The binding site on the SseB protein N-terminal domain-containing protein from Rosistilla posed a problem of mixed chemistry. Nonpolar side chains on its strands and helices lay beside charged and polar groups, so a binder had to cover the former without leaving the latter short of hydrogen-bond partners.

The target sequence, possibly a single domain of the protein, was: MDDLSSESVNLQPWLLLSDAGPACWQMQDDRIALAMFTDQAKAQQYATNAQLQNSQCLQPSPIDLVRTMAMCVEGAIEVAVLDPDQNSARRVFDLPVILKKVRDDLRAGKPLTW

The starting binder, a 122-residue nanobody, was: AVQLQASGGGFVQPGGSLRLSCAASGFTFHMLSMGWFRQAPGKEREFVSAITRFGRSTYYADSVKGRFTISRDNSKNTVYLQMNSLRAEDTATYYCAATLSLSTKESKYSYWGQGTQVTVSS

Modelled complex:
Amino acid sequence: MDDLSSESVNLQPWLLLSDAGPACWQMQDDRIALAMFTDQAKAQQYATNAQLQNSQCLQPSPIDLVRTMAMCVEGAIEVAVLDPDQNSARRVFDLPVILKKVRDDLRAGKPLTW
Amino acid sequence: AVQLQASGGGFVQPGGSLRLSCAASGFTFHMLSMGWFRQAPGKEREFVSAITRFGRSTYYADSVKGRFTISRDNSKNTVYLQMNSLRAEDTATYYCAATLSLSTKESKYSYWGQGTQVTVSS
């Protein structure tokens, strides 16, 4: 069972930020996804393998992550992936769907979950 | 919510200087690229300057190159626009704006300040 709420609630994903923008990953269907990582070491390894020499790892707060996802959707990046490497990623997230769930949960007084 | 508060505008004679500030809150500031735009009465809003999130790159409209300097202080969550050698055509409302990926196009900026008036009077 793929329980997004348990994985998302217990882990605050890391982002890999360059001066120009957050790191993205090209999916097999050519969509561009926001890259997210379960830990700093995986983010750092990705930066090394992709030769992103200007990058820094950052673990945003849950609210900053939601705002980052919203800004991504406004920029036509509607997908995020967890722990991408050369050929695969652990999870794929539909950002508009997550943002709707977060908005509904906040209106209901529930904590932020994914 | 992300809030941007621009300040530092005022009246100045041609050849004078002003320093605009834009304080940001409600978001991790060093994740944001920042830009300045301006709008004179009867004209479209135009790009003035931008700075990347880590401050490593800066960009300027041709009309302000050499006269204006953008900078940021991430410890104070503030971006600045130092405006020197001001001219009458610099008279406008100046807006700061924020985005994830730097751009010269206003449509790419997600958060906007209310603006601060700069008037260069002869």
């Amino acid at each position: 069972m793929d329980d997004l709420s348990s994985e998302s609630v217990n882990l605050q994903p890391w982002l890999l930020l360059s001066d120009a923008g957050p790191a993205c990953w090209q999916m097999q269907d050519d969509r561009i996804a926001l890259a997210m990582f379960t830990d700093q070491a995986k983010a750092q390894q990705y930066a090394t393998n992709a030769q992103l020499q200007n990058s820094q790892c950052l673990q945003p707060s849950p609210i900053d992550l939601v705002r980052t996802m919203a800004m991504c959707v406004e920029g036509a990046i509607e997908v995020a992936v967890l722990d991408p490497d050369q050929n695969s990623a652990r999870r794929v997230f539909d950002l508009p769907v997550i943002l709707k769930k977060v908005r509904d949960d906040l209106r209901a007084g529930k904590p932020l979950t994914w | 919510a992300v809030q941007l508060q621009a300040s530092g505008g005022g009246f100045v004679q041609p050849g004078g200087s002003l320093r605009l500030s834009c304080a940001a809150s409600g978001f991790t500031f060093h994740m944001l690229s920042m830009g300045w735009f301006r709008q004179a009465p009867g004209k479209e809003r135009e790009f003035v300057s931008a700075i990347t999130r880590f401050g490593r790159s800066t960009y300027y409209a041709d009309s302000v190159k050499g006269r204006f300097t953008i900078s940021r202080d991430n410890s104070k969550n503030t971006v600045y626009l130092q405006m020197n050698s001001l001219r009458a055509e610099d008279t406008a409302t100046y807006y700061c704006a924020a985005t994830l990926s730097l751009s010269t196009k206003e449509s790419k900026y997600s958060y906007w300040g209310q603006g601060t008036q700069v008037t260069v009077s002869s």

Residues were numbered sequentially along each chain, not by an antibody scheme. All structures were predicted, and each outcome came from comparing computed interfaces rather than from measurement. The starting design, which could not be placed reliably on the target, served as the first running best.

Applied to the running best in round 1, T to D at position 52 and F to R at position 54 were predicted to disfavor binding. Both changes put charges into CDR2. Neither design had a dependable binding geometry, so no contact could explain the result, and the pair was dropped.

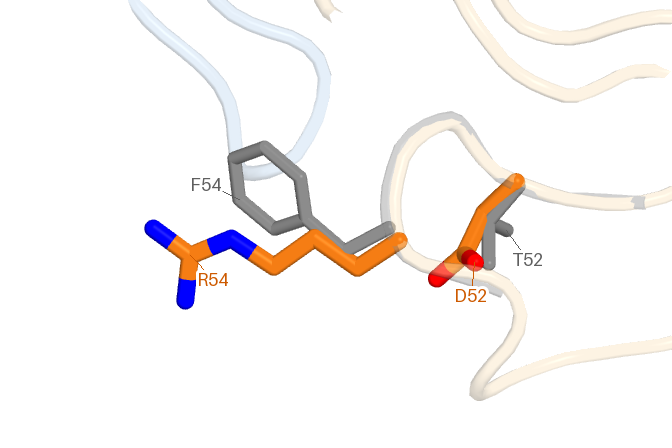
T to D at position 52 and F to R at position 54, with the old binder laid onto the new pose (old side chains gray, new orange; target residues, blue elsewhere, were too distant to draw). The close-ups each come from a single predicted structure, whose polar contacts are dashed; the description keeps to bonds found in a majority of the models.

Introduced into this binder in round 2, M to V at position 31 was a predicted setback for binding. Valine shortened and branched this CDR1 side chain, but the placement remained too uncertain to show why that mattered. M31 was retained.

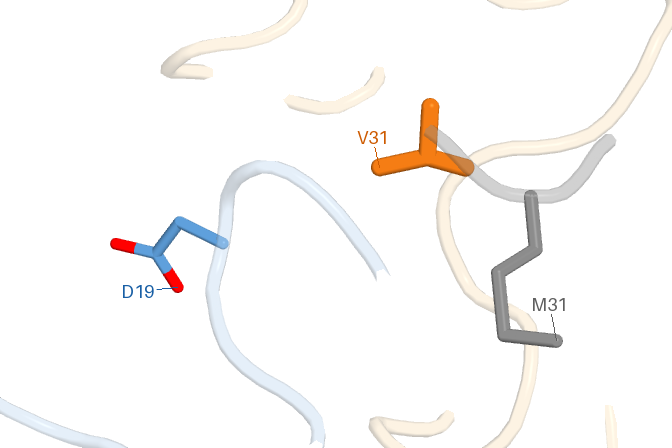
M to V at position 31 near target D19, with the old binder laid onto the new pose.

Round 3 combined M to L at position 31 with T to K at position 52. Of the running best and this variant, the better predicted binder was the running best. With no trustworthy contacts for either, the loss went unexplained, and both changes were discarded.

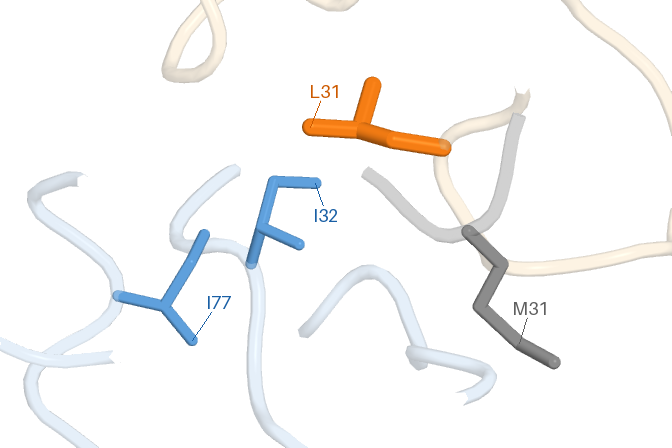
M to L at position 31 near target I32 and I77, with the old binder laid onto the new pose.

In round 4 of the screen, F to M at position 27 with F to L at position 54 was predicted to strengthen binding. A defined interface emerged: M27 in CDR1 rested against target helix residues R67 and M71, and the backbone of L54 in CDR2 hydrogen-bonded to target loop residue D19. Slimmer side chains may have fitted more readily than the rings, although neither change was isolated. This variant became the running best.

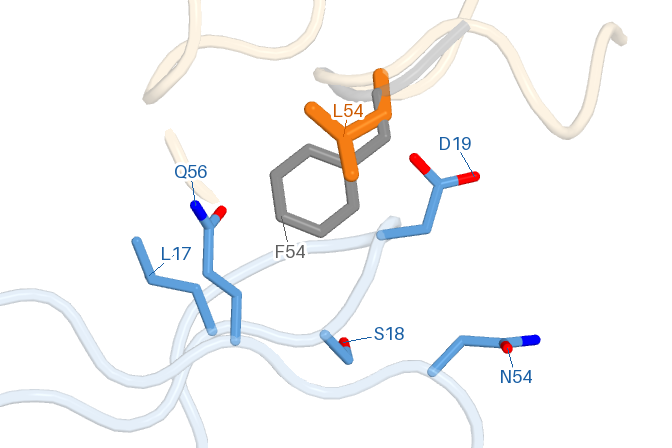
F to L at position 54, with target L17, S18, D19, N54 and Q56.

In round 5, the model suggested that S to F at position 101 left affinity higher than before. In CDR3, serine had only grazed target A20, G21 and P22, whereas phenylalanine packed against G21, P22, C24, C72 and I77. The ring probably covered a nonpolar patch that serine was too small and polar to fill. F101 was carried forward.

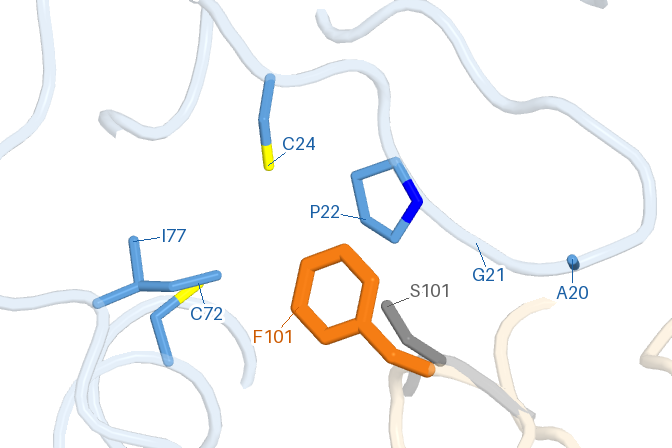
S to F at position 101, with target A20, G21, P22, C24, C72 and I77.

Applied to the running best in round 6, M to L at position 31 strongly disfavored predicted binding. Methionine had reached target L58 and D64, but leucine met only L58. Binder M27 also lost target R67 and M71, and binder T28 lost its backbone hydrogen bond to D64. Branching may have displaced CDR1, consistent with the earlier valine result. The change was rejected.

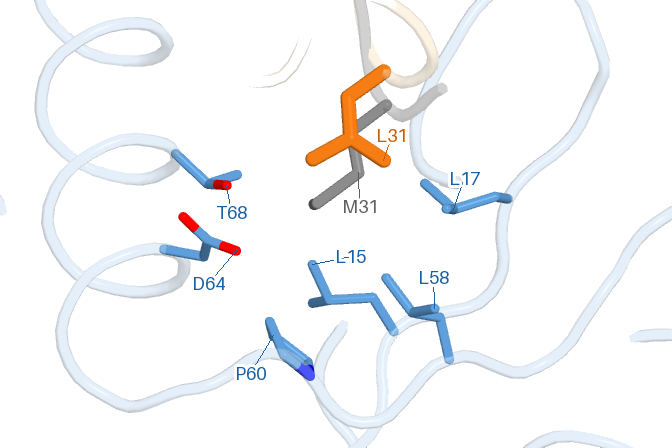
M to L at position 31, with target residues including L58, P60 and D64.

Introduced together in round 7, M to F at position 27 and H to S at position 30 were about neutral for predicted binding. F27 kept methionine's contacts with target R67 and M71 and added D64, which binder M31 lost. S30 gave up histidine's faint contact with target L58. The changes might have been individually neutral or might have cancelled, and neither was adopted.

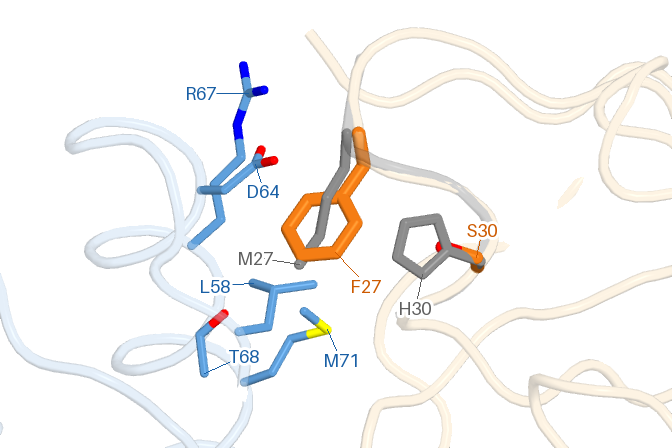
M to F at position 27 and H to S at position 30, with target L58, D64, R67, T68 and M71.

Round 8 tested H to L at position 30. Of the two designs, the running best was the better modelled binder. Histidine had brushed target L58, and leucine merely brushed target Q56. Binder V2 and R56 gained packing on target R67 and N54, respectively, while binder M31 exchanged target D64 for P60. These mixed shifts did not clearly explain the decline, and H30 stayed.

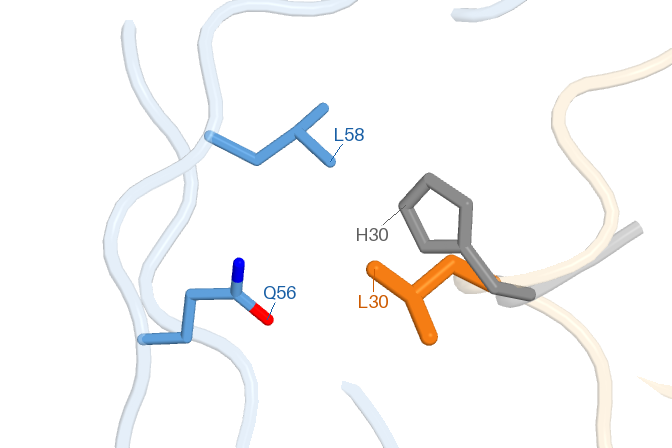
H to L at position 30, with target Q56 and L58.

In round 9, G to E at position 26 with R to L at position 56 was predicted to weaken binding. The backbone of G26 in CDR1 had hydrogen-bonded to target R67, which glutamate scarcely reached despite its complementary charge. In CDR2, L56 still packed against target D19 and added N54, but lost the backbone hydrogen bond to D19. Binder T28 traded its hydrogen bonds to target D64 for packing, and binder M27 lost target M71. The missing hydrogen bonds plausibly outweighed the new packing, and the pair was set aside.

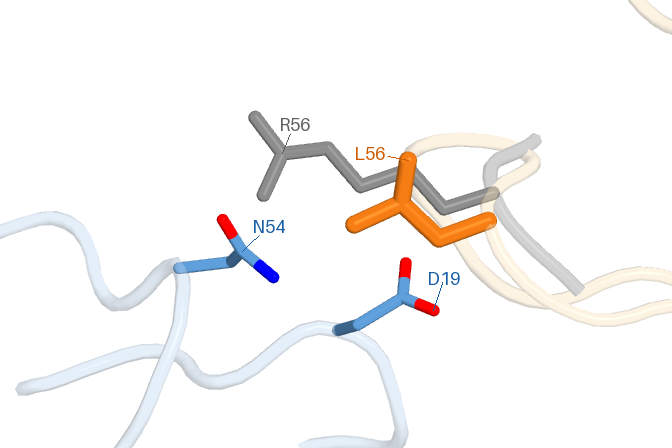
R to L at position 56, with target D19 and N54.

For round 10, the model suggested that R to T at position 53 with L to H at position 54 left affinity far lower. R53 in CDR2 had packed against target L17 and D19 and hydrogen-bonded to Q56 and the backbones of S18 and D19. Threonine bonded only to the D19 backbone, while H54 preserved leucine's backbone bond to D19. In CDR3, F101 lost target C72, and L102 lost its backbone bond to target A20. Losing arginine's reach seemed the likelier cause, though it was not tested alone. Neither change was kept.

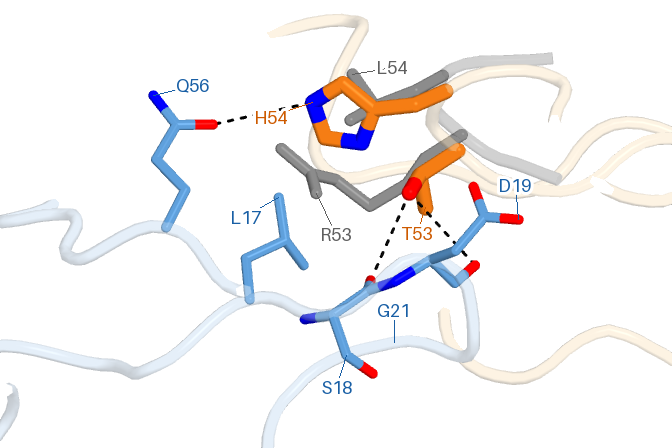
R to T at position 53 and L to H at position 54, with target L17, S18, D19, G21 and Q56.

Applied to the running best in round 11, L to G at position 54 and S to R at position 57 sharply disfavored computed binding. L54 had bonded to target D19 through its backbone and S57 had skimmed it, but the variant could no longer be placed with confidence. Glycine may have loosened CDR2, or arginine may have crowded it. The running best stood.

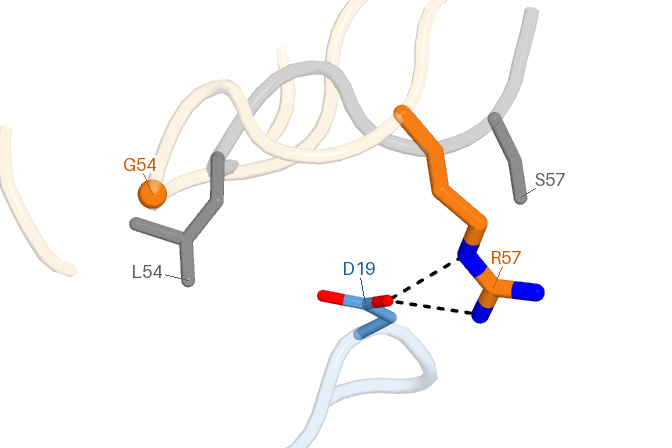
L to G at position 54 and S to R at position 57, with target D19.

Introduced in round 12, R to P at position 53 and Y to Q at position 111 were a large setback for predicted binding. Proline, which lacks a backbone amide hydrogen, kept packing against target L17 but made none of arginine's hydrogen bonds. In CDR3, Q111 replaced tyrosine's packing on target M71 with a hydrogen bond to E74. Binder F101 and L102 lost the same contacts as in round 10, hinting that R53 also helped to position CDR3. Both changes were dropped.

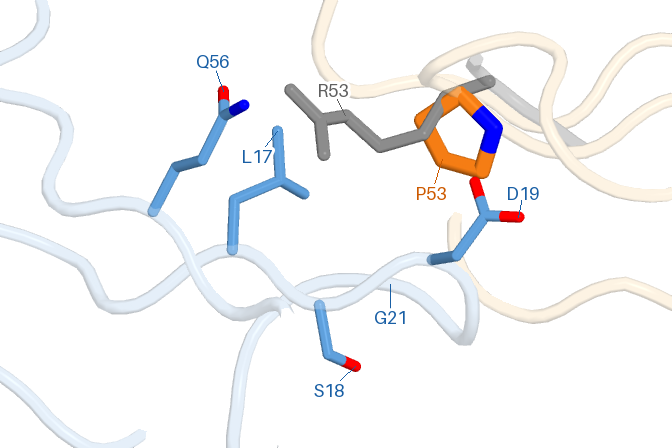
R to P at position 53, with target L17, S18, D19, G21 and Q56.

Round 13 tested L to T at position 100. Between this variant and the running best, the better predicted binder was by far the running best. Leucine in CDR3 had bridged target strand residue P22 and helix residues T68 and M71, whereas threonine left no reliable pose. It was probably too short and polar to span that surface, and L100 remained.

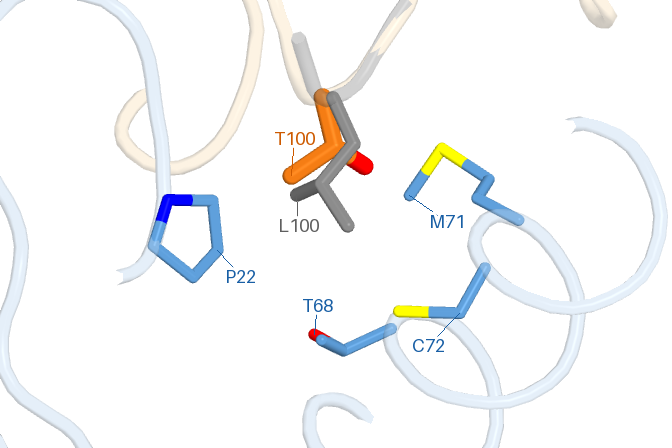
L to T at position 100, with target P22, T68, M71 and C72 and the variant laid onto the earlier pose.

In round 14, H to S at position 30 was predicted to strengthen binding. Histidine had made only marginal contact with target L58 and serine made no lasting contact, so the contacts did not explain the gain. A small polar residue may have suited CDR1 better than histidine or leucine. The result also implied that F27 had offset this benefit in round 7. S30 joined the running best.

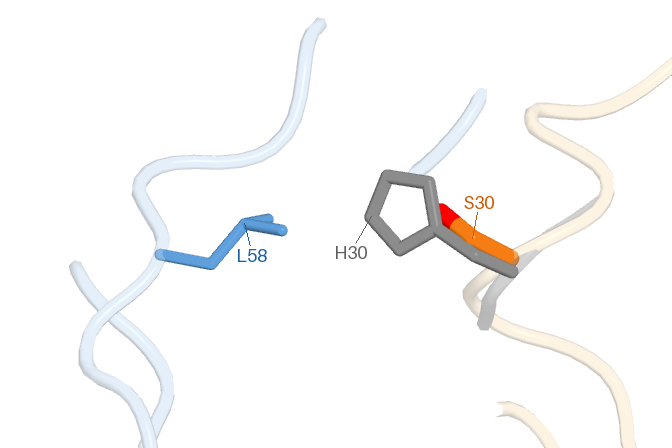
H to S at position 30, with target L58.

In round 15, the model suggested that L to A at position 102 with K to G at position 108 raised affinity. Alanine gave up leucine's packing and backbone hydrogen bond with target A20, and neither residue at position 108 steadily touched the target. Binder M27 and L54 gained packing on target D64 and D19, respectively, while binder F101 lost target C24. Trimming CDR3 may have let the other loops settle closer. Both changes were carried forward, their separate contributions unknown.

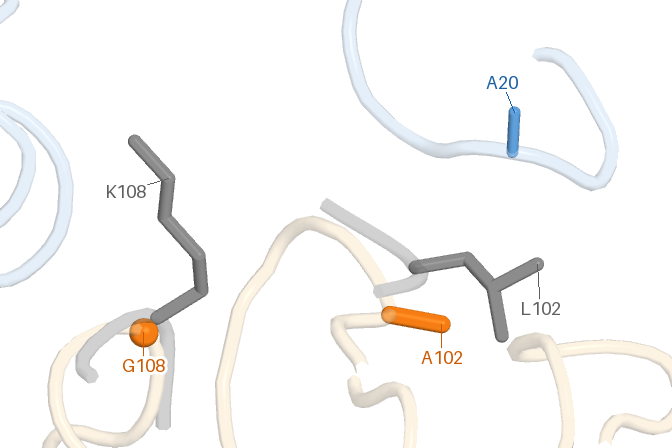
L to A at position 102 and K to G at position 108, with target A20.

Applied to the running best in round 16, G to Y at position 26 disfavored predicted binding. The backbone hydrogen bond to target R67 survived, so the contacts offered no explanation. Glycine may have allowed a loop shape less accessible to tyrosine or glutamate, and it was retained.

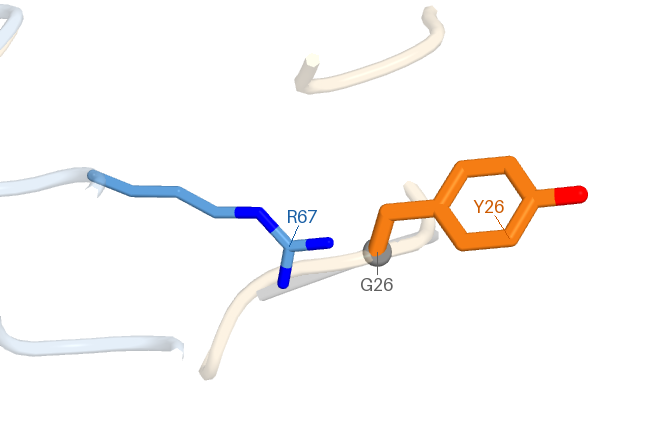
G to Y at position 26, with target R67.

Introduced into this binder in round 17, F to L at position 101 was a major predicted setback. Phenylalanine had covered target G21, P22 and I77, but leucine reached only G21. Together with the serine comparison, this suggested that the patch needed a broad ring as well as nonpolar character. F101 was kept.

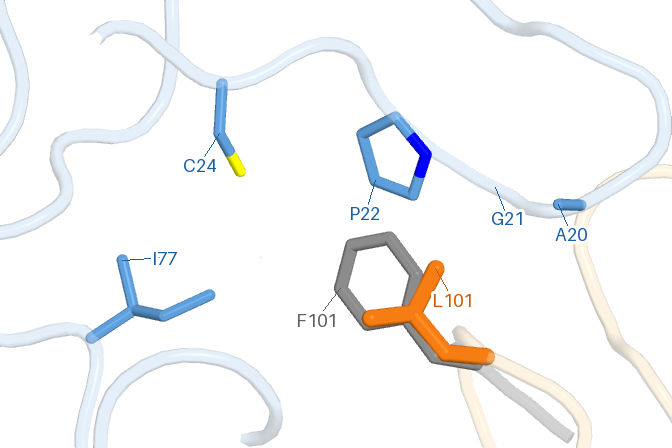
F to L at position 101, with target A20, G21, P22, C24 and I77.

The best design overall came from round 15 and carried M27, S30, L54, F101, A102 and G108. It ranked far above the start and had a confidently predicted interface.

Its sequence was: AVQLQASGGGFVQPGGSLRLSCAASGMTFSMLSMGWFRQAPGKEREFVSAITRLGRSTYYADSVKGRFTISRDNSKNTVYLQMNSLRAEDTATYYCAATLFASTKESGYSYWGQGTQVTVSS

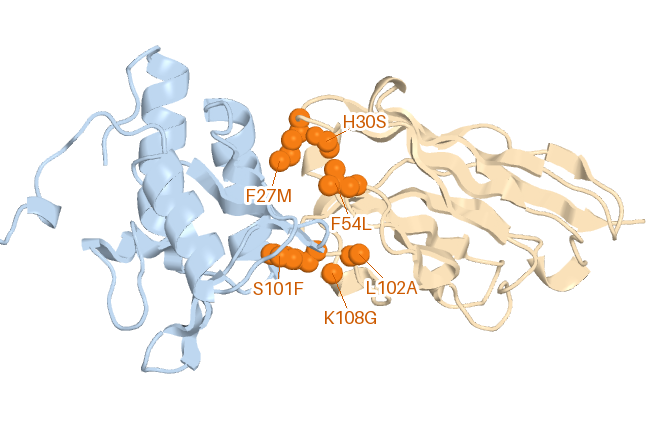
The final complex, with the target pale blue, the binder pale orange and side chains differing from the start as orange spheres.

Against this target, the predictions favored nonpolar packing flanked by hydrogen bonds. In CDR3, they favored leucine at position 100 across target P22, T68 and M71 and an aromatic ring at 101 over G21, P22 and I77, with binder S110 and Y111 also meeting M71. In CDR2, they favored a long hydrogen-bond donor, R53, along target L17 to D19, with binder T52, L54 and R56 gathered around D19. In CDR1, they favored flexible methionines at 27 and 31, a small serine at 30, and G26 and T28 hydrogen-bonded to target R67 and D64, respectively. They disfavored branching at 31, bulk at 26, smaller residues at 100 or 101, and the paired changes that removed R53 or put glycine at 54.